# Nanobody variants against a Listeria NUDIX hydrolase

The starting design is a 120-residue nanobody (VHH) that modelling cannot place with confidence on its target, a NUDIX hydrolase from Listeria. All structures and effects on binding described here are inferred by computation, not observed in experiments.

Target sequence: MKRSIHVQAFVYNEKKDEILIVRNRNLAWAFPGGHVEANQTMEEALASIVKEQTNIDIEIESILHCKERRATWEHVCTFVFRAKPVGEMIATSSDDNIFRVKWIPIPLADDLLPIDQLSLNELVRSEGVLYENYT

Starting design: QLQLVETGGGLVKPGGSLRLSCVVSGFSVRDYWIAWVRQAPGKELEWVSDIIAAIGDIYYADSVKGRFTISTDNAKNTLYLQMSSLKPEDTAVYYCARVRSYDDESEAYWGQGTQVTVSS

Predicted complex (target, then binder):
């Protein structure tokens, strides 16, 4: 049984009503995110991953959603964080697994993401719950 | 009602060209993720190209890059696939689709398809 923690960022630009999404090499669109390594907190992993995948610095605000998948050979917990962009807004990727990174208007982005995601309108309206790190 | 209608398929010799058209009704072709997908007889669906015209994003599969060009005419609400340097392995039914999720075909809106046959 392989256990892993994954993190994803809902990076919302309120001024333009846009979110930051990536298109990976398998062509799917997704929130920026990835695996949390054993030597990282979720906060450290998310900030590093978003920077690498999108070149955007973020301020993490809350946890919006938690997903769990348990299968015969793996057990994955995924946490979706609300974050806001800070500093430069030019999105580029230095991660070899990312084909595209874009700021996308909410109505269009909702049509690009997998069905099993919460709607973007629900995520925009949600304040989420407090994330605390006791490390 | 959402509808996508493909035209422009036919028989062509290797090295030839065709332009496929997809006339869209019920939504703006500019504002959505729209793809060309093909299926050769007895094979799985193959993603050929896609476009999101509103943000200027275009994708081509490696098998067609440099030979095919995707575009839209937003005034006619039409998606195009210009195919050149056609090969026998390009023989397939070509579909245009409004895609919602890359990995869940049941959520896409499909056209009926147009046959492209490349043979000597």
């Amino acid at each position: 049984m392989k256990r892993s923690i994954h993190v994803q960022a809902f990076v919302y630009n309120e001024k333009k009503d846009e979110i930051l999404i990536v298109r990976n090499r398998n062509l799917a669109w997704a929130f920026p995110g990835g695996h949390v390594e054993a030597n990282q907190t979720m906060e450290e992993a998310l900030a590093s991953i978003v920077k690498e995948q999108t070149n955007i610095d973020i301020e993490i605000e809350s946890i919006l959603h938690c997903k769990e998948r348990r299968a015969t050979w793996e057990h994955v917990c995924t946490f979706v964080f609300r974050a806001k962009p800070v500093g430069e807004m030019i999105a580029t990727s230095s991660d070899d697994n990312i084909f595209r990174v874009k700021w996308i208007p909410i109505p269009l982005a909702d049509d690009l993401l997998p069905i099993d995601q919460l709607s973007l309108n629900e995520l925009v309206r949600s304040e989420g719950v407090l994330y605390e790190n006791y490390t | 009602q959402l509808q996508l209608v493909e035209t422009g398929g036919g028989l062509v010799k290797p090295g030839g060209s065709l332009r496929l058209s997809c006339v869209v009704s019920g939504f703006s072709v500019r504002d959505y993720w729209i793809a060309w997908v093909r299926q050769a007889p007895g094979k799985e669906l193959e993603w050929v190209s896609d476009i999101i015209a509103a943000i200027g994003d275009i994708y081509y599969a490696d098998s067609v890059k440099g030979r095919f060009t995707i575009s839209t005419d937003n005034a006619k609400n039409t998606l195009y696939l210009q195919m050149s340097s056609l090969k026998p392995e390009d023989t397939a039914v070509y579909y245009c689709a409004r895609v919602r999720s890359y990995d869940d075909e049941s959520e896409a809106y499909w056209g009926q398809g147009t046959q492209v046959t490349v043979s000597s």

Residues are numbered sequentially along each chain, not by an antibody scheme.

## The binder's three CDR loops

Round 1 combines D31G in CDR1 with R100G in CDR3, and predicted affinity is lower than for the starting design. Both edits trade a charged side chain for glycine, which may loosen the loops. Neither design has a reliable pose from which to read contacts.

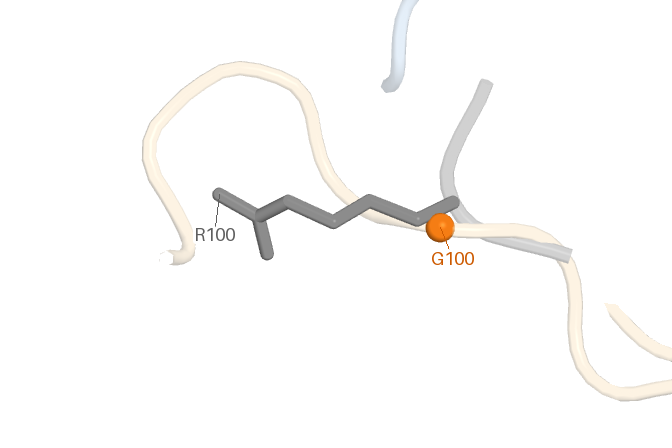
The binder's R100G site, with the old binder overlaid on the new pose and no target residue near enough to draw; close-ups show old side chains in gray, new ones in orange and target residues in blue. These views use one predicted model apiece and draw its polar contacts as dashes; some don't hold up in repeat predictions, and the text doesn't count them.

In round 2, the CDR2 edit D57R is inferior to the starting design by the score. It turns a negative side chain into a longer, positive one. The acid may be useful here, although the binder's placement is too uncertain to show why.

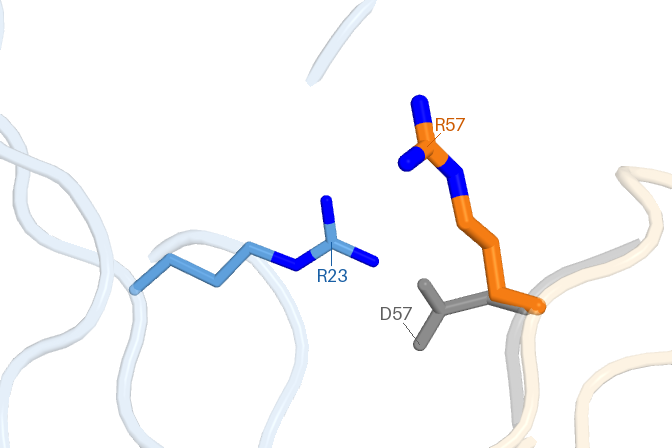
D57R with target Arg23, the old binder overlaid on the new pose.

Round 3 makes R98K and R100K in CDR3, a pair predicted to be deleterious. Lysine keeps the positive charge but lacks arginine's flat, hydrogen-bonding guanidinium group. More than charge may therefore matter at one or both sites, though no dependable pose supports this reading.

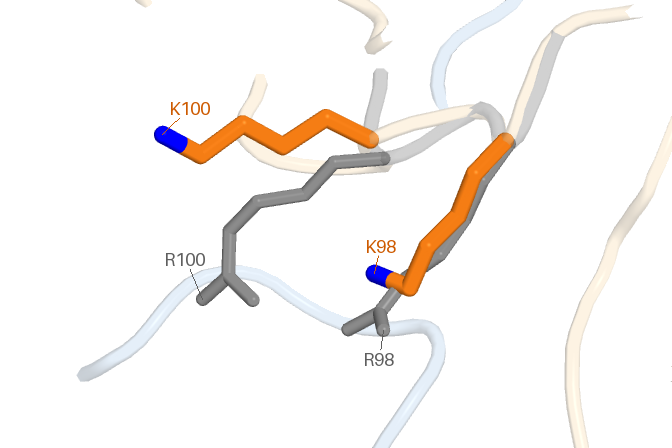
The binder's R98K and R100K sites in overlay, with no target residue near enough to draw.

With D57W in round 4, predicted affinity is lower. A large aromatic ring replaces the CDR2 acid and the complex remains ill defined, so contacts cannot explain the result.

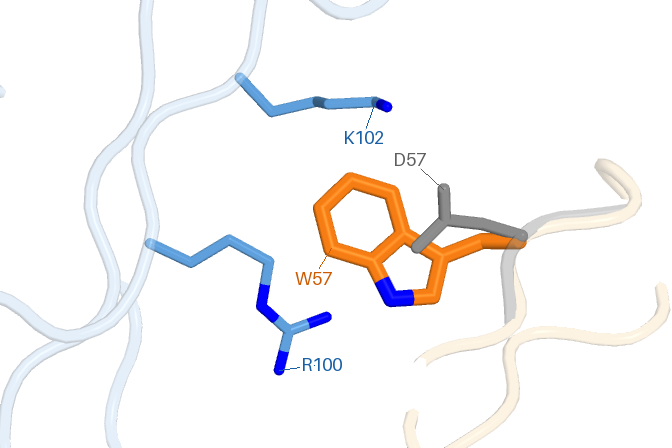
D57W in overlay, with target Arg100 and Lys102.

Round 5 introduces R100F and S101F, and the variant is inferior by the score. Adjacent phenylalanines make CDR3 much more hydrophobic without giving it a well-defined place on the target.

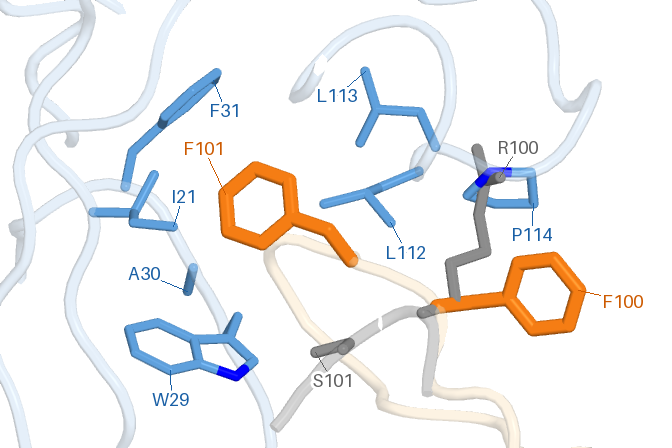
R100F and S101F in overlay, with target residues including Trp29, Phe31, Leu112 and Pro114.

Round 6 pairs Y32F in CDR1 with D57T in CDR2 and is predicted to be deleterious. One edit removes a hydroxyl and the other a charge; their effects cannot be separated, and the pose stays uncertain. The starting design is still the best design so far.

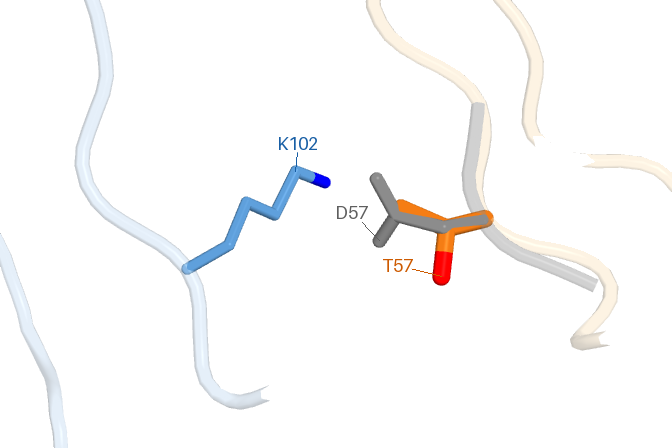
D57T in overlay, with target Lys102.

Round 7 makes S101T and D104G in CDR3, and predicted affinity is much higher. The binder now takes a well-defined pose, in which its Thr101 forms a backbone-to-backbone hydrogen bond with Ile115 in a target loop. Binder Gly104 has no persistent contact.

Threonine's branched side chain may favor an extended backbone, while glycine may permit a turn or remove an unhelpful charge. Neither edit is tested alone, and both are carried forward.

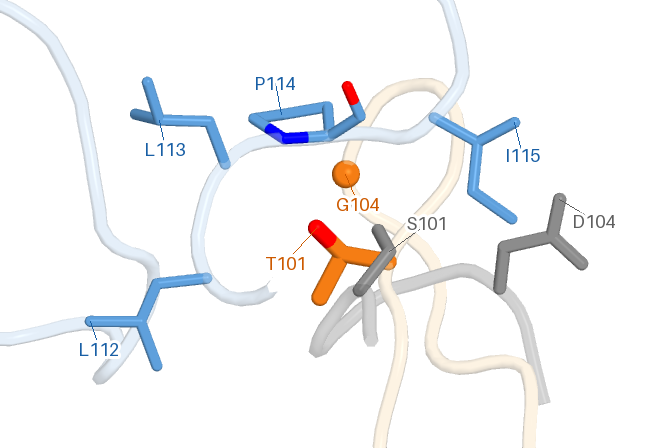
S101T and D104G with target Leu112, Leu113, Pro114 and Ile115.

## CDR2 and the binder's aromatic side chains

In round 8, D57S is far inferior by the score to the round 7 design. Binder Asp57 forms a salt bridge with target Arg100 and rests against target Lys102, both strand residues. With serine, the binder can no longer be placed reliably. This basic patch probably favors a negative partner, which also fits the results with arginine, tryptophan and threonine at position 57.

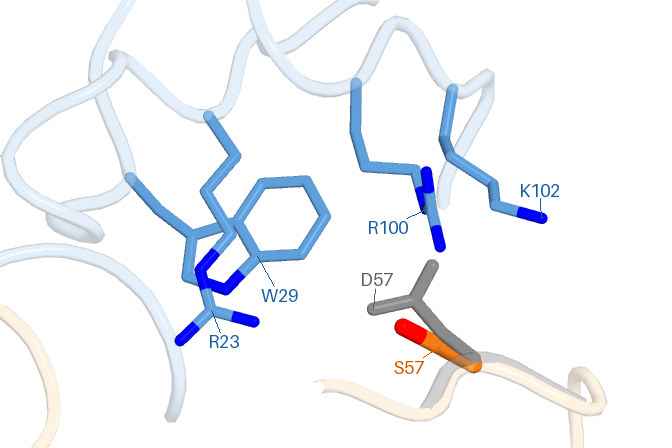
D57S laid onto the earlier pose, with target Arg23, Trp29, Arg100 and Lys102.

Round 9 combines D31I in CDR1 with Y102H in CDR3, and predicted affinity is much lower. Before the edits, binder Asp31 only grazes target Leu108, whereas binder Tyr102 lies against target Ile115 and Asp116. Afterwards the pose is uncertain. Histidine's smaller ring may cover the target loop less well, but the isoleucine could also be responsible.

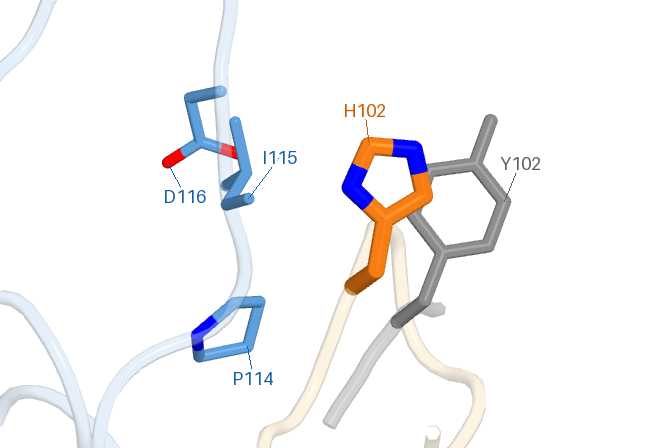
Y102H with target Pro114, Ile115 and Asp116.

The CDR2 edit I58Q, in round 10, is predicted to be deleterious. Position 58 hydrogen-bonds to target Arg100 through its backbone, and glutamine preserves that bond. Elsewhere, binder Tyr102 loses its packing against target Asp116. The local contacts do not explain the decline, which may be indirect.

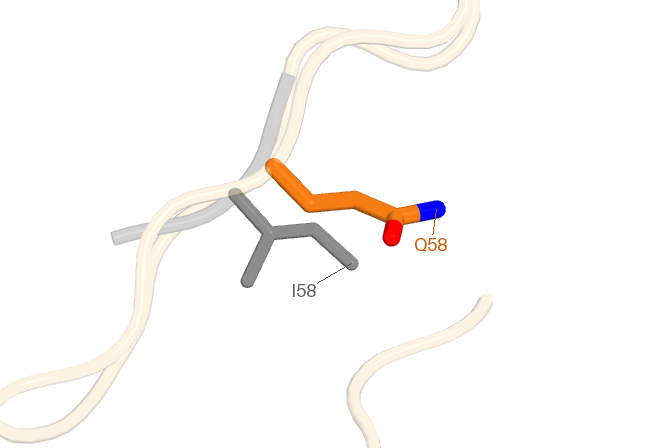
I58Q, with no target residue near enough to draw.

Round 11 joins Y32N in CDR1 to Y59D in CDR2, giving a variant far inferior by the score. In the best design so far, Tyr32 rests on Asp111 of a target helix, and Tyr59 covers target Leu27 and Phe99. With small polar groups in place of both rings, no dependable pose remains. This round alone cannot apportion the loss.

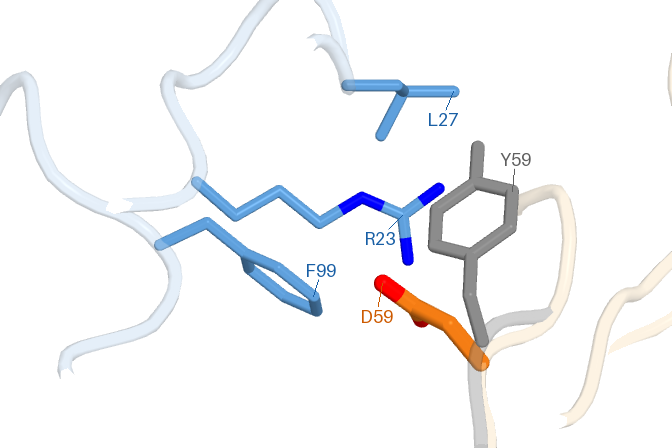
Y59D laid onto the earlier pose, with target Arg23, Leu27 and Phe99.

For D50Y and I58V, both in CDR2, round 12 gives a much lower predicted affinity. Binder Asp50 forms a salt bridge with target Arg23 that a bulky, neutral tyrosine cannot reproduce. Valine could in principle keep the backbone bond to target Arg100, so the lost charge is a plausible cause. However, the edits are not separated and the variant's placement is unresolved.

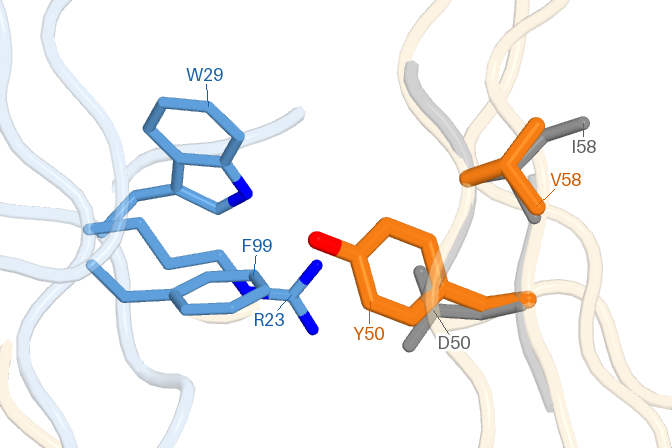
D50Y and I58V laid onto the earlier pose, with target Arg23, Trp29 and Phe99.

Round 13 tests W33Q in CDR1, which is predicted to be about neutral. The tryptophan sits against target Arg23, Trp29 and Leu112; glutamine keeps the Leu112 contact and hydrogen-bonds to Trp29.

In CDR3, binder Glu107 gains packing against target Ile115. Meanwhile binder Arg100 loses its salt bridge to target Asp111, Thr101 its backbone bond to target Ile115, and Tyr102 its contact with target Asp116. Gains and losses appear to offset each other, and the edit is not kept.

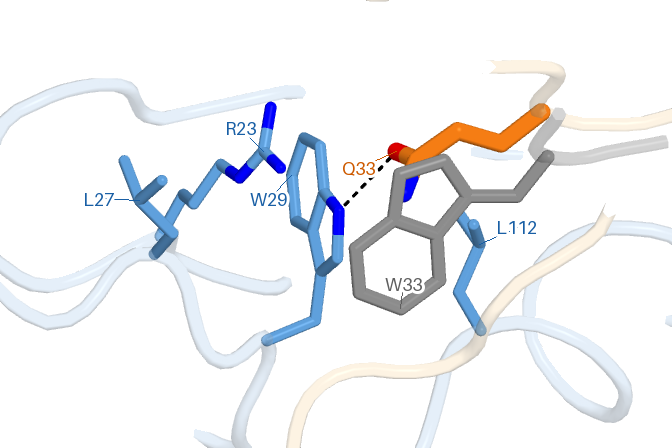
W33Q with target Arg23, Leu27, Trp29 and Leu112.

In round 14, Y59D alone is predicted to be strongly deleterious. The ring that covers target Leu27 and Phe99 gives way to a short, charged side chain, and the pose becomes unreliable. A carboxylate is probably a poor partner for this hydrophobic patch. The edit could by itself account for the loss in round 11, leaving the effect of Y32N unknown.

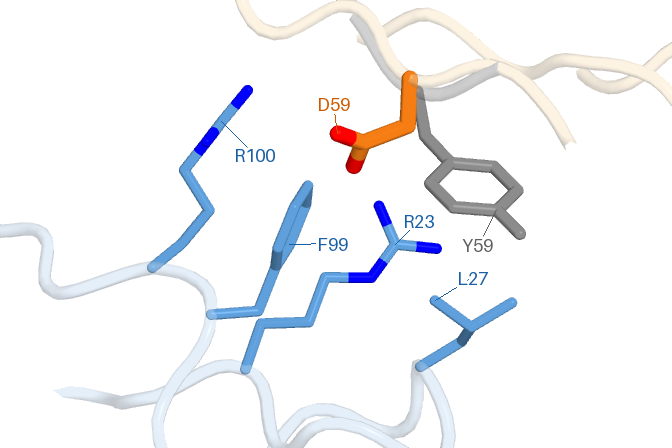
Y59D laid onto the earlier pose, with target Arg23, Leu27, Phe99 and Arg100.

## CDR3 and CDR1 around target Ala28 and Asp111

Round 15 makes S106L in CDR3, and the variant is superior by the score to the round 7 design. Serine has no lasting contact here, whereas leucine reaches Ala28 on a target strand, a nonpolar pairing that may explain the gain.

Binder Asp57 also gains packing against target Trp29. Binder Arg100 gives up its salt bridge, hydrogen bond and packing with target Asp111, and lies against target Leu112 and Pro114 instead. S106L is carried forward.

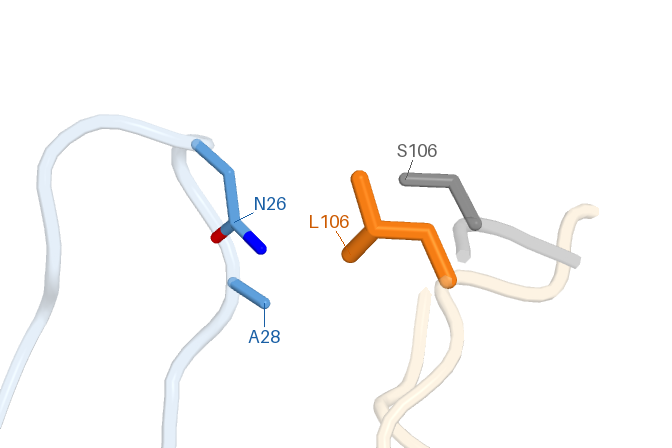
S106L in overlay, with target Asn26 and Ala28.

With the CDR1 edit Y32S in round 16, predicted affinity is much higher than for the best design so far. Tyrosine rests on target Asp111, which serine only brushes. The new contacts arise in CDR3: binder Tyr102 hydrogen-bonds to target Asp116, and binder Asp103 packs against that residue and forms a backbone-to-backbone bond with target Pro114. Binder Arg100 loses contact with target Leu112.

Removing the bulky ring may let CDR3 settle more closely along the target loop. The edit is kept.

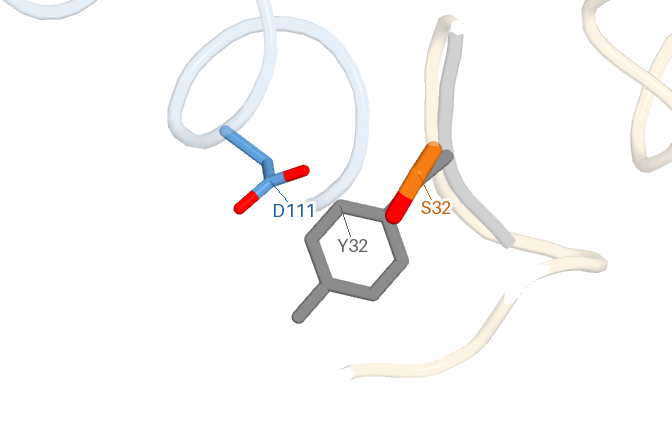
Y32S with target Asp111.

## The interface as a whole

The best design overall comes from round 16 and carries Y32S, S101T, D104G and S106L. Its predicted affinity is far higher than that of the starting design, and its interface is modelled with confidence.

Final design: QLQLVETGGGLVKPGGSLRLSCVVSGFSVRDSWIAWVRQAPGKELEWVSDIIAAIGDIYYADSVKGRFTISTDNAKNTLYLQMSSLKPEDTAVYYCARVRTYDGELEAYWGQGTQVTVSS

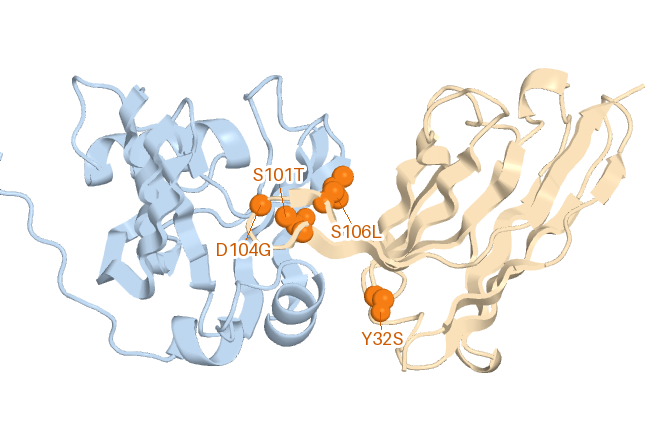
The whole final complex, with the target in pale blue, the binder in pale orange and side chains that differ from the start as orange spheres.

On the target's strands, the predictions favor acids at binder positions 50 and 57, the first paired with target Arg23 and the second with target Arg100 and Lys102. They also favor nonpolar cover: binder Tyr59 over target Leu27 and Phe99, and binder Leu106 against target Ala28. Binder Trp33 meets target Ala28, Trp29 and Leu112, although glutamine appears tolerated there. Binder Trp47, Ile52 and Ile55 add hydrophobic packing but are never varied.

Along the target's helix and loop, binder Arg98 forms a salt bridge with target Asp111, and binder Tyr102 engages target Pro114 and Asp116. Much of the remaining contact involves backbone: binder Thr101 now bonds to the main chain of target Trp29 and Leu112, and binder Asp103 to that of target Pro114 and Asp116. Here the predictions favor a small serine at binder position 32, with Thr101 and Gly104 as a pair.

The predictions weigh most clearly against removing the acid at binder position 57 or placing one at 59, and less heavily against glutamine at 58. On the weaker evidence of paired edits, they also favor leaving the binder's Asp50, Arg98, Arg100 and Tyr102 in place.